The target is a cyclophilin-like fold protein from Bacillus nitratireducens.

Target sequence: MSNVLVKLKFENEEVIVRMENTPTAQDFLSLLPMKLTIEDYAGTEKISYLPRKLSVEGTPNGIEAKRGDFNYYAPWGNVAIFYHDFRFSKGLIKLGAIESGIEKLEHHTSNFEMVIEKVE

Starting minibinder: SREEEIEALKNMIQREKDIRELYIERAREAGSDSDLLEEYLAEVAAAERRIAALEARLLEVMRQ

Folding the sequences together gives this model.
């Protein structure tokens, strides 16, 4: 994990993500600030499609998702914020992890707007 | 490329199958809780619809 923090702002809530120190995470940071529409996927994650695909050079084949992970799913080109653990998924890449407040995201059942920006 | 799209679709299909399996297992564990069982079976059906759509797209791409 790096010292880089990202703030997820939605509906008077703020959630802090501690970013990985990887080329893919750095590529994600180059898109910030962003305003995204967040939607629920399969009762396991909150997703939004990015305006372009990220570099995946040097990444593992996949990962197991953990509750609180801030991930990128390369096949669709979306961020995926997990609020449930999920088995190994090929093409899933960790960008960072939520330090606290994942339940604030989990409770949304309809689409909502989110602003993502660097803290530092 | 066409090959990259085919591989991405196969990956998405596998992931949807994993979601379906998750909810099948949860449905087995729900026991006699009929509201929970109904919820989990609805998620199975949703995953099955997403798989069917992805498989149709895969066939379309493969015929190009």
């Amino acid at each position: 994990m790096s010292n880089v923090l990202v703030k997820l702002k939605f509906e008077n809530e703020e959630v802090i993500v501690r970013m990985e120190n990887t080329p893919t995470a750095q590529d994600f940071l180059s898109l910030l600030p962003m305003k995204l529409t967040i939607e629920d996927y399969a009762g396991t994650e909150k997703i939004s499609y990015l305006p372009r695909k990220l570099s995946v050079e040097g990444t593992p084949n996949g990962i197991e998702a953990k509750r609180g992970d801030f991930n990128y799913y390369a096949p669709w080109g979306n961020v995926a914020i997990f609020y449930h653990d999920f088995r190994f998924s090929k093409g899933l890449i960790k960008l960072g992890a939520i330090e606290s407040g994942i339940e604030k995201l989990e409770h949304h059942t309809s689409n909502f707007e989110m602003v993502i920006e660097k803290v530092e | 490329s066409r090959e990259e799209e085919i591989e991405a679709l196969k990956n998405m299909i596998q992931r949807e199958k994993d979601i379906r399996e998750l909810y099948i297992e949860r449905a087995r564990e729900a026991g006699s809780d009929s509201d929970l069982l109904e919820e989990y079976l609805a998620e199975v059906a949703a995953a099955e619809r997403r798989i069917a759509a992805l498989e149709a797209r895969l066939l379309e791409v493969m015929r190009q």

All structures and binding outcomes here are predicted by computation, not measured.

## Variant 1: E21D

The starting design is the first template, the best design so far. Its E21, on helix 1, makes no steady target contact. With E21D, predicted affinity falls and the binder cannot be placed confidently. Contacts do not explain this, though aspartate's lower helix propensity may contribute.

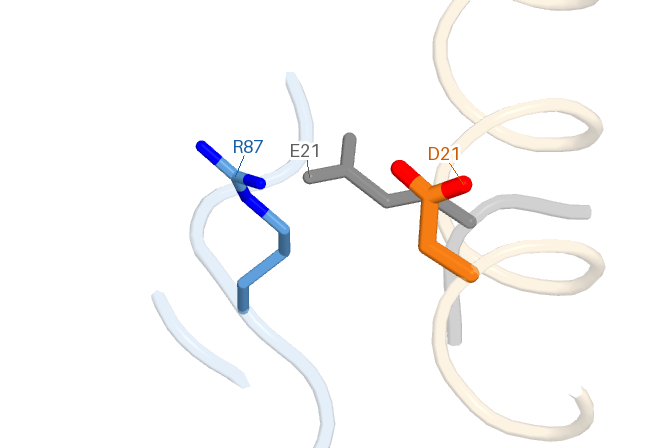
E21D near target R87, with the old side chain gray, the new one orange and target residues blue. In every panel, a dashed line is a polar contact in that particular model; the discussion ignores those that don't recur across predictions.

## Variant 2: R15M

Binder R15, on helix 1, forms a salt bridge with target E45 and rests against target Y73. R15M sends computed binding sharply down, leaving no reliable pose. Methionine can pack but probably lacks the polar group that E45 needs.

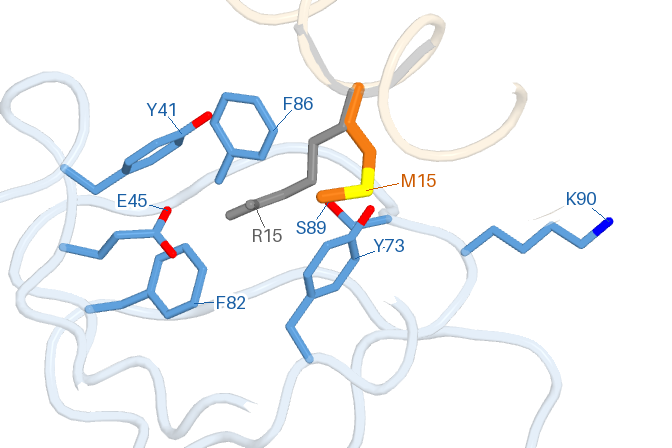
R15M overlaid on the template's pose, near target E45 and Y73.

## Variant 3: R15Q and I19L

R15Q replaces the partner of target E45 and Y73, while I19L alters a helix 1 residue lying against target A42 and F86. The variant greatly underperforms in silico, and its placement is uncertain. Lost charge or altered branching could be responsible.

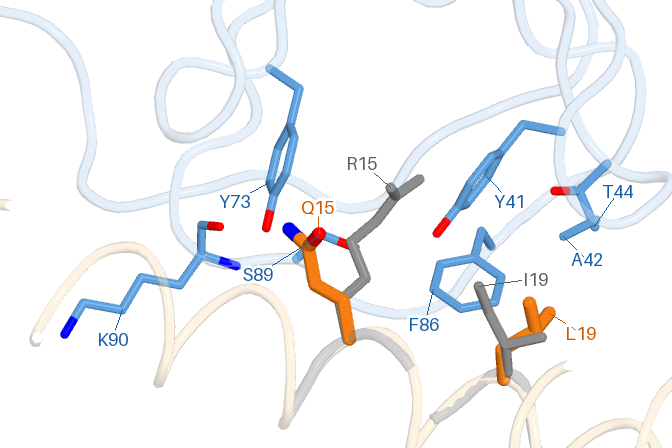
R15Q and I19L overlaid on the template's pose, near target A42, Y73 and F86.

## Variant 4: R15Q

Now R15Q alone changes the residue that meets target E45 and Y73. Predicted affinity falls steeply, again without a dependable pose, so the previous loss did not require I19L. Glutamine is polar but may be too short to reach E45 while covering Y73.

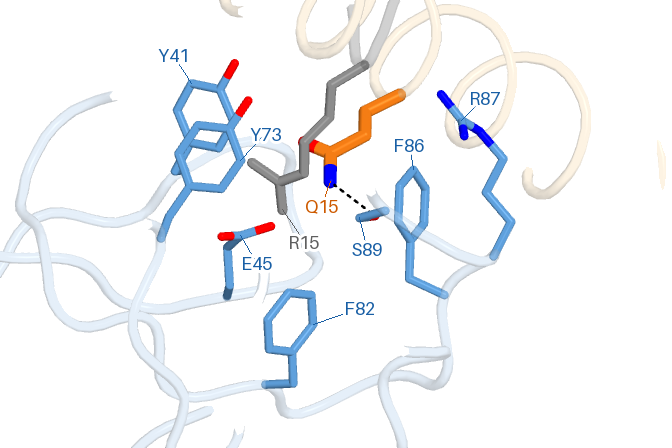
R15Q with target E45, Y73 and F86.

## Variant 5: L59A

L59A trims a helix 2 residue with no lasting target contact. Computed binding is essentially unchanged, and the template stays. Alanine also makes no steady contact, consistent with a position outside the interface.

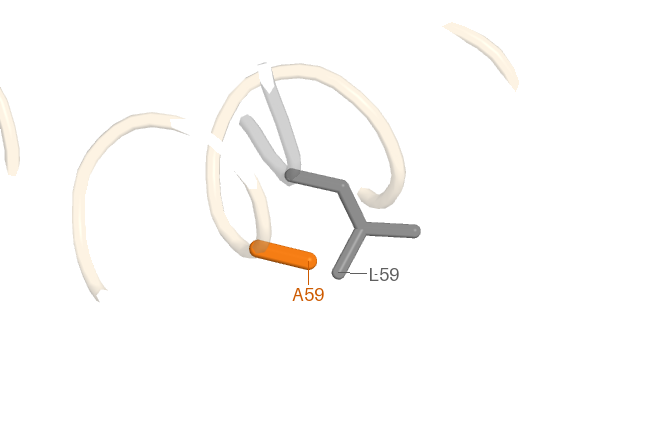
L59A, with no target residue close enough to draw.

## Variant 6: E16Y

Binder E16, on helix 1, hydrogen-bonds to target Y41. After E16Y, computed binding goes far down and no clear binding mode emerges. A bulky ring is probably a poor substitute for a carboxylate accepting a bond from Y41's hydroxyl.

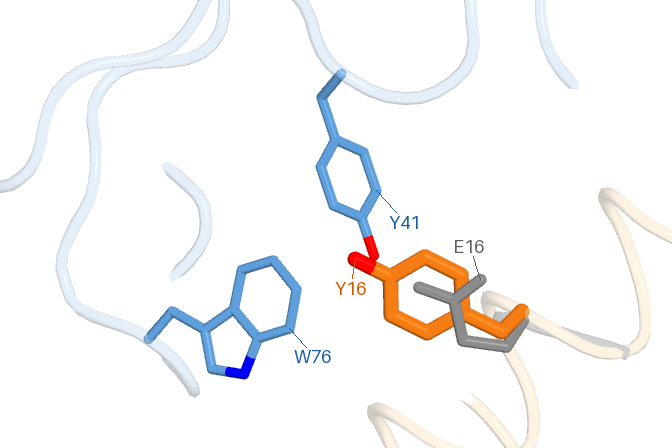
E16Y overlaid on the template's pose, near target Y41 and W76.

## Variant 7: R15S and E16F

R15S replaces the contact with target E45 and Y73, and E16F the partner of target Y41. Predicted affinity falls heavily, and the pose is unresolved. Serine is short and phenylalanine has no polar group, so both polar links are probably lost, though their costs cannot be separated.

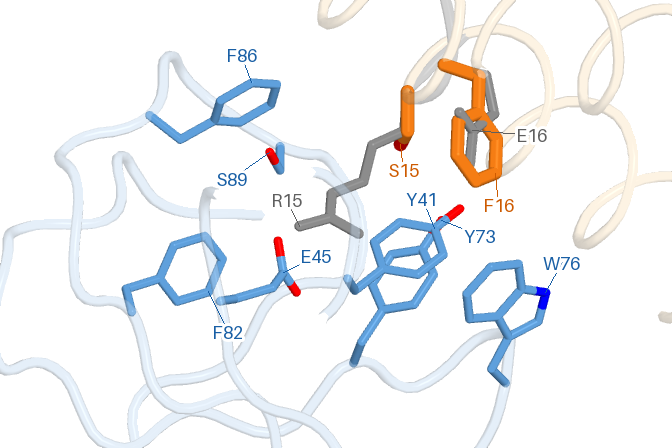
R15S and E16F overlaid on the template's pose, near target Y41, E45 and Y73.

## Variant 8: E21W and R26D

E21W and R26D change two helix 1 residues: E21 has no steady partner, and R26 only grazes target H84. The pair underperforms in silico by a wide margin, with no trustworthy placement. Such sparse contacts explain neither the loss nor which mutation causes it.

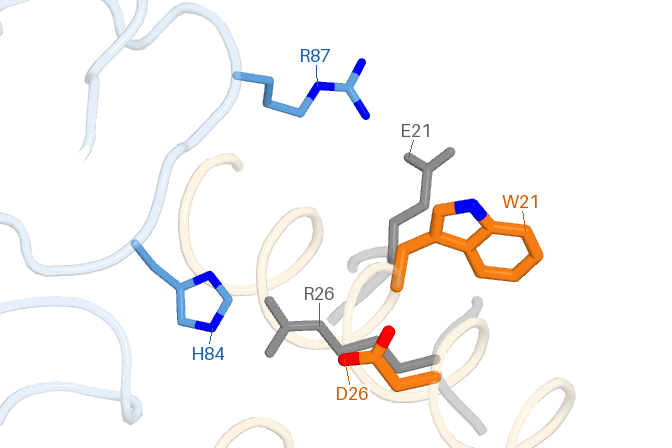
E21W and R26D with target H84 and R87.

## Variant 9: E21S

E21S puts a small polar residue where the binder's glutamate has no regular target contact. Computed binding goes down, and the pose is uncertain. Serine, like aspartate, favors helices less than glutamate does, a possible reason where contacts offer none.

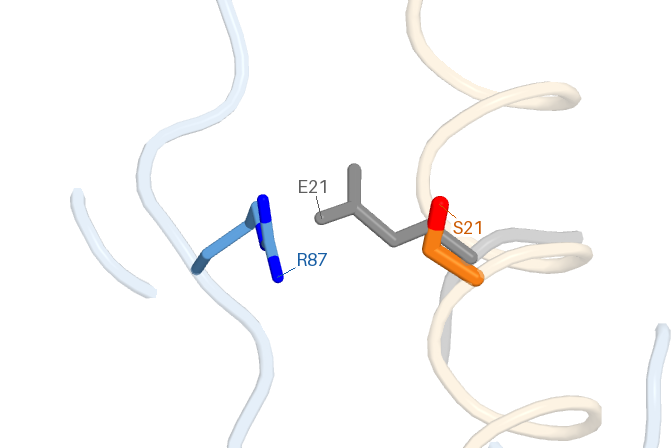
E21S beside target R87.

## Variant 10: A8D

Binder A8, early in helix 1, sits against target P75. With A8D, predicted affinity rises, and this becomes the template. D8 still touches P75. Elsewhere, binder Y23 gains packing against target A42, while binder N11 loses hydrogen bonds to target Y73 and the K90 backbone. Attraction to nearby target K53 could help, but no salt bridge is seen, so the cause remains unclear.

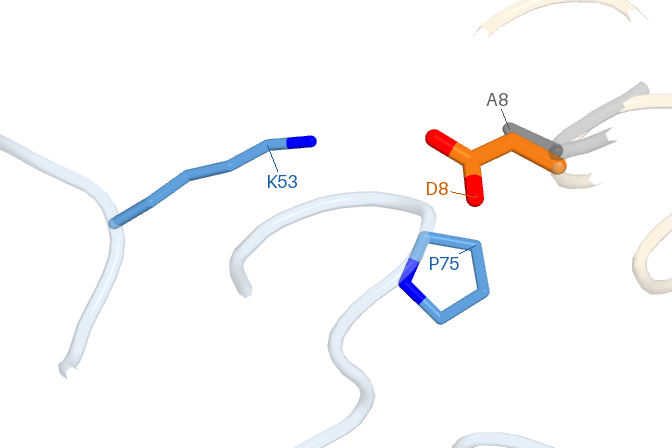
A8D with target K53 and P75.

## Variant 11: D18N

Binder D18, on helix 1, packs against target F86 and R87 and forms a salt bridge with R87. D18N underperforms the template in silico. Asparagine keeps the packing but loses the salt bridge, apparently with nothing to compensate in this setting.

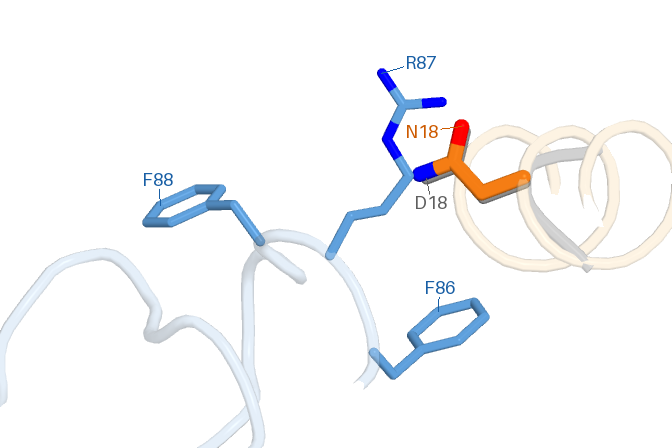
D18N with target F86, R87 and F88.

## Variant 12: R50E

R50E reverses the charge of a helix 2 residue that now only brushes target Y41 and A42. Predicted affinity falls sharply, and no convincing pose remains. Those light contacts hardly explain it; extra negative charge near binder E16 might disturb this side of the interface.

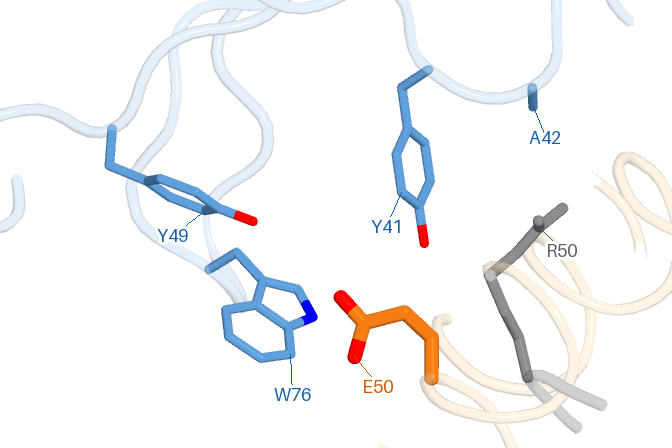
R50E with target Y41, A42, Y49 and W76.

## Variant 13: M12K and I19W

On helix 1, M12K replaces a residue nestled against target P75 and W76, and I19W one against target A42 and F86. Computed binding goes down steeply, with placement in doubt. Charge on a nonpolar patch, crowding by tryptophan, or both could be the cause.

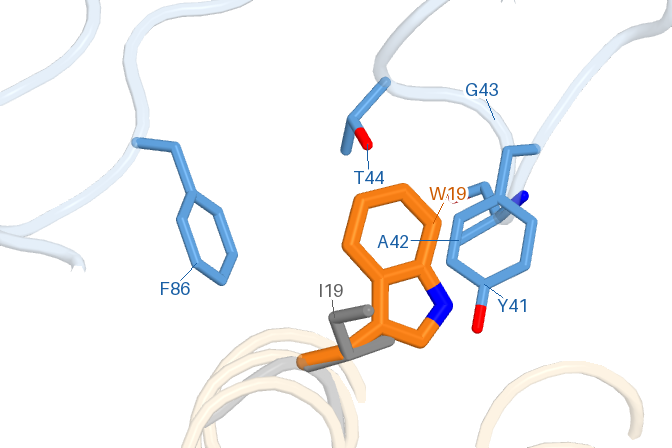
I19W overlaid on the template's pose, near target Y41, A42 and F86.

## Variant 14: E7Q and R15Y

E7Q neutralizes a helix 1 residue that forms a salt bridge with target K90 in this template, and R15Y replaces the partner of target E45 and Y73. The variant outperforms in silico, and both mutations carry forward. Q7 has no steady contact, and binder L22 leaves target F86. Y15, however, hydrogen-bonds to E45 and packs against target Y73, F86 and S89. Combining a polar tip with broad packing plausibly helps, although neither mutation is tested alone.

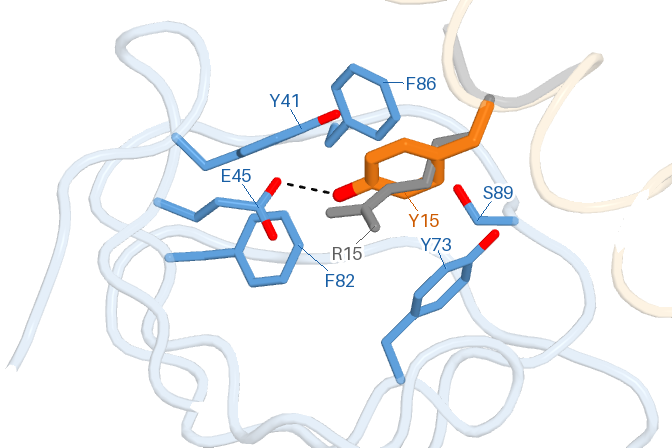
R15Y with target E45, Y73, F86 and S89.

## Variant 15: Y15L

Y15L replaces the tyrosine that bonds to target E45 and touches target Y73, F86 and S89. Predicted affinity falls far below the template's. Leucine retains Y73 and F86 but loses E45 and S89, and binder R50 loses a hydrogen bond to target Y41. As methionine suggested, nonpolar packing alone seems insufficient here.

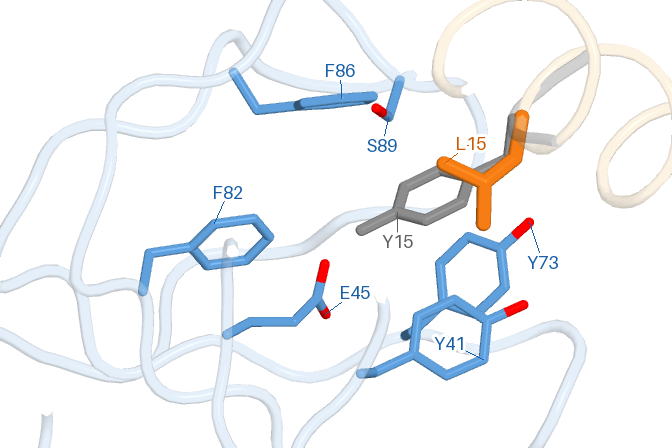
Y15L with target E45, Y73, F86 and S89.

## Variant 16: D18N

D18N returns, now in the template carrying Q7 and Y15, where D18 still packs against target F86 and R87 and pairs with R87's charge. Computed binding goes up, making this the new template. N18 keeps the packing and trades the salt bridge for hydrogen bonds to target S89 and the F88 backbone. Neighboring Y15 may position this loop to meet the amide, which would explain the difference from variant 11.

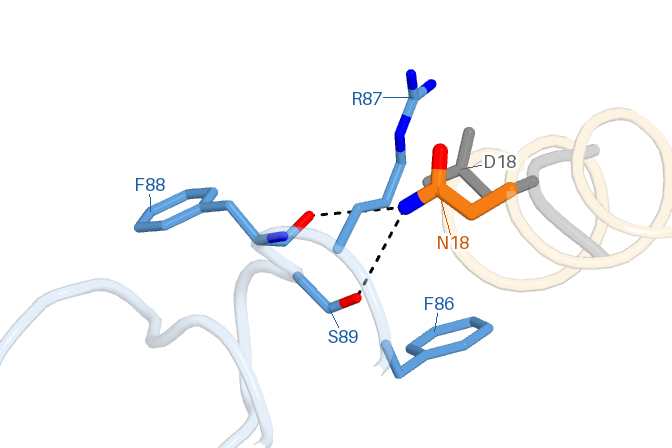
D18N with target F86, R87, F88 and S89.

## Variant 17: E21D

E21D is also repeated, with binder E21 still lacking a steady partner. Predicted affinity holds about level, so the mutation is not kept. D21 forms a salt bridge with target R87, now free of D18, which may offset aspartate's cost to the helix.

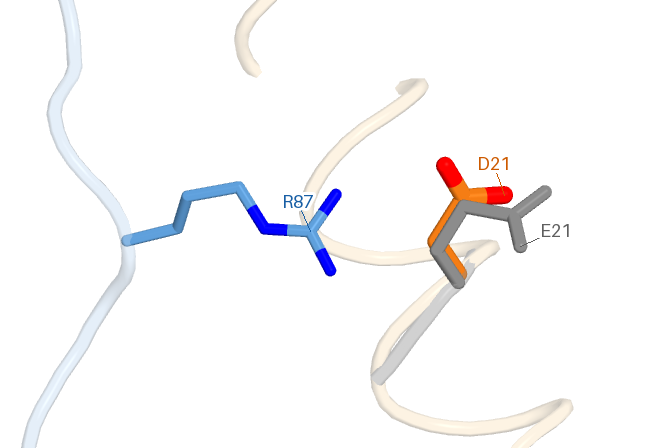
E21D in the later template, beside target R87.

## What the target wants

The best design is variant 16, which carries E7Q, A8D, R15Y and D18N. It far outperforms the starting design in silico and has a confidently predicted interface.

Final sequence: SREEEIQDLKNMIQYEKNIRELYIERAREAGSDSDLLEEYLAEVAAAERRIAALEARLLEVMRQ

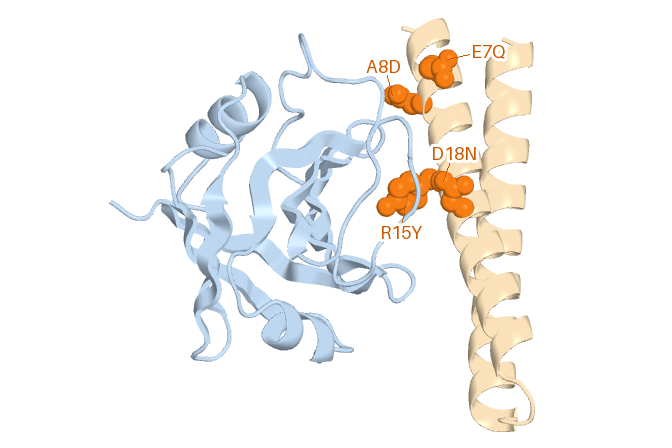
The final complex, with the target pale blue, the binder pale orange and side chains that differ from the start as orange spheres.

The predictions favor an interface carried mainly by helix 1. Binder position 15 needs a long side chain that both packs against target Y73 and offers a hydrogen bond to target E45. Tyrosine and arginine can do both, whereas methionine, glutamine and leucine fare poorly. In the template with Q7 and Y15, asparagine is preferred at 18, bonding to the target's F88–S89 loop; in the earlier one, aspartate is preferred.

Around this center, the models favor binder D8 by target P75, and E16 and R50 as partners for target Y41. Nonpolar M12 covers target Y73, P75 and W76, and I19 covers target Y41, A42 and F86, though neither is mutated alone. Binder N11 rests on target K90, and Y23 bonds to the backbone of target A42.

The predictions argue against aromatic rings at binder position 16, negative charge at 50, and lysine at 12 combined with tryptophan at 19. Position 59 tolerates alanine, but no replacement improves on E21, despite its lack of steady contacts. Preferences at 18 and 21 shift with the template, so a rejected mutation can deserve another test once its neighbors change.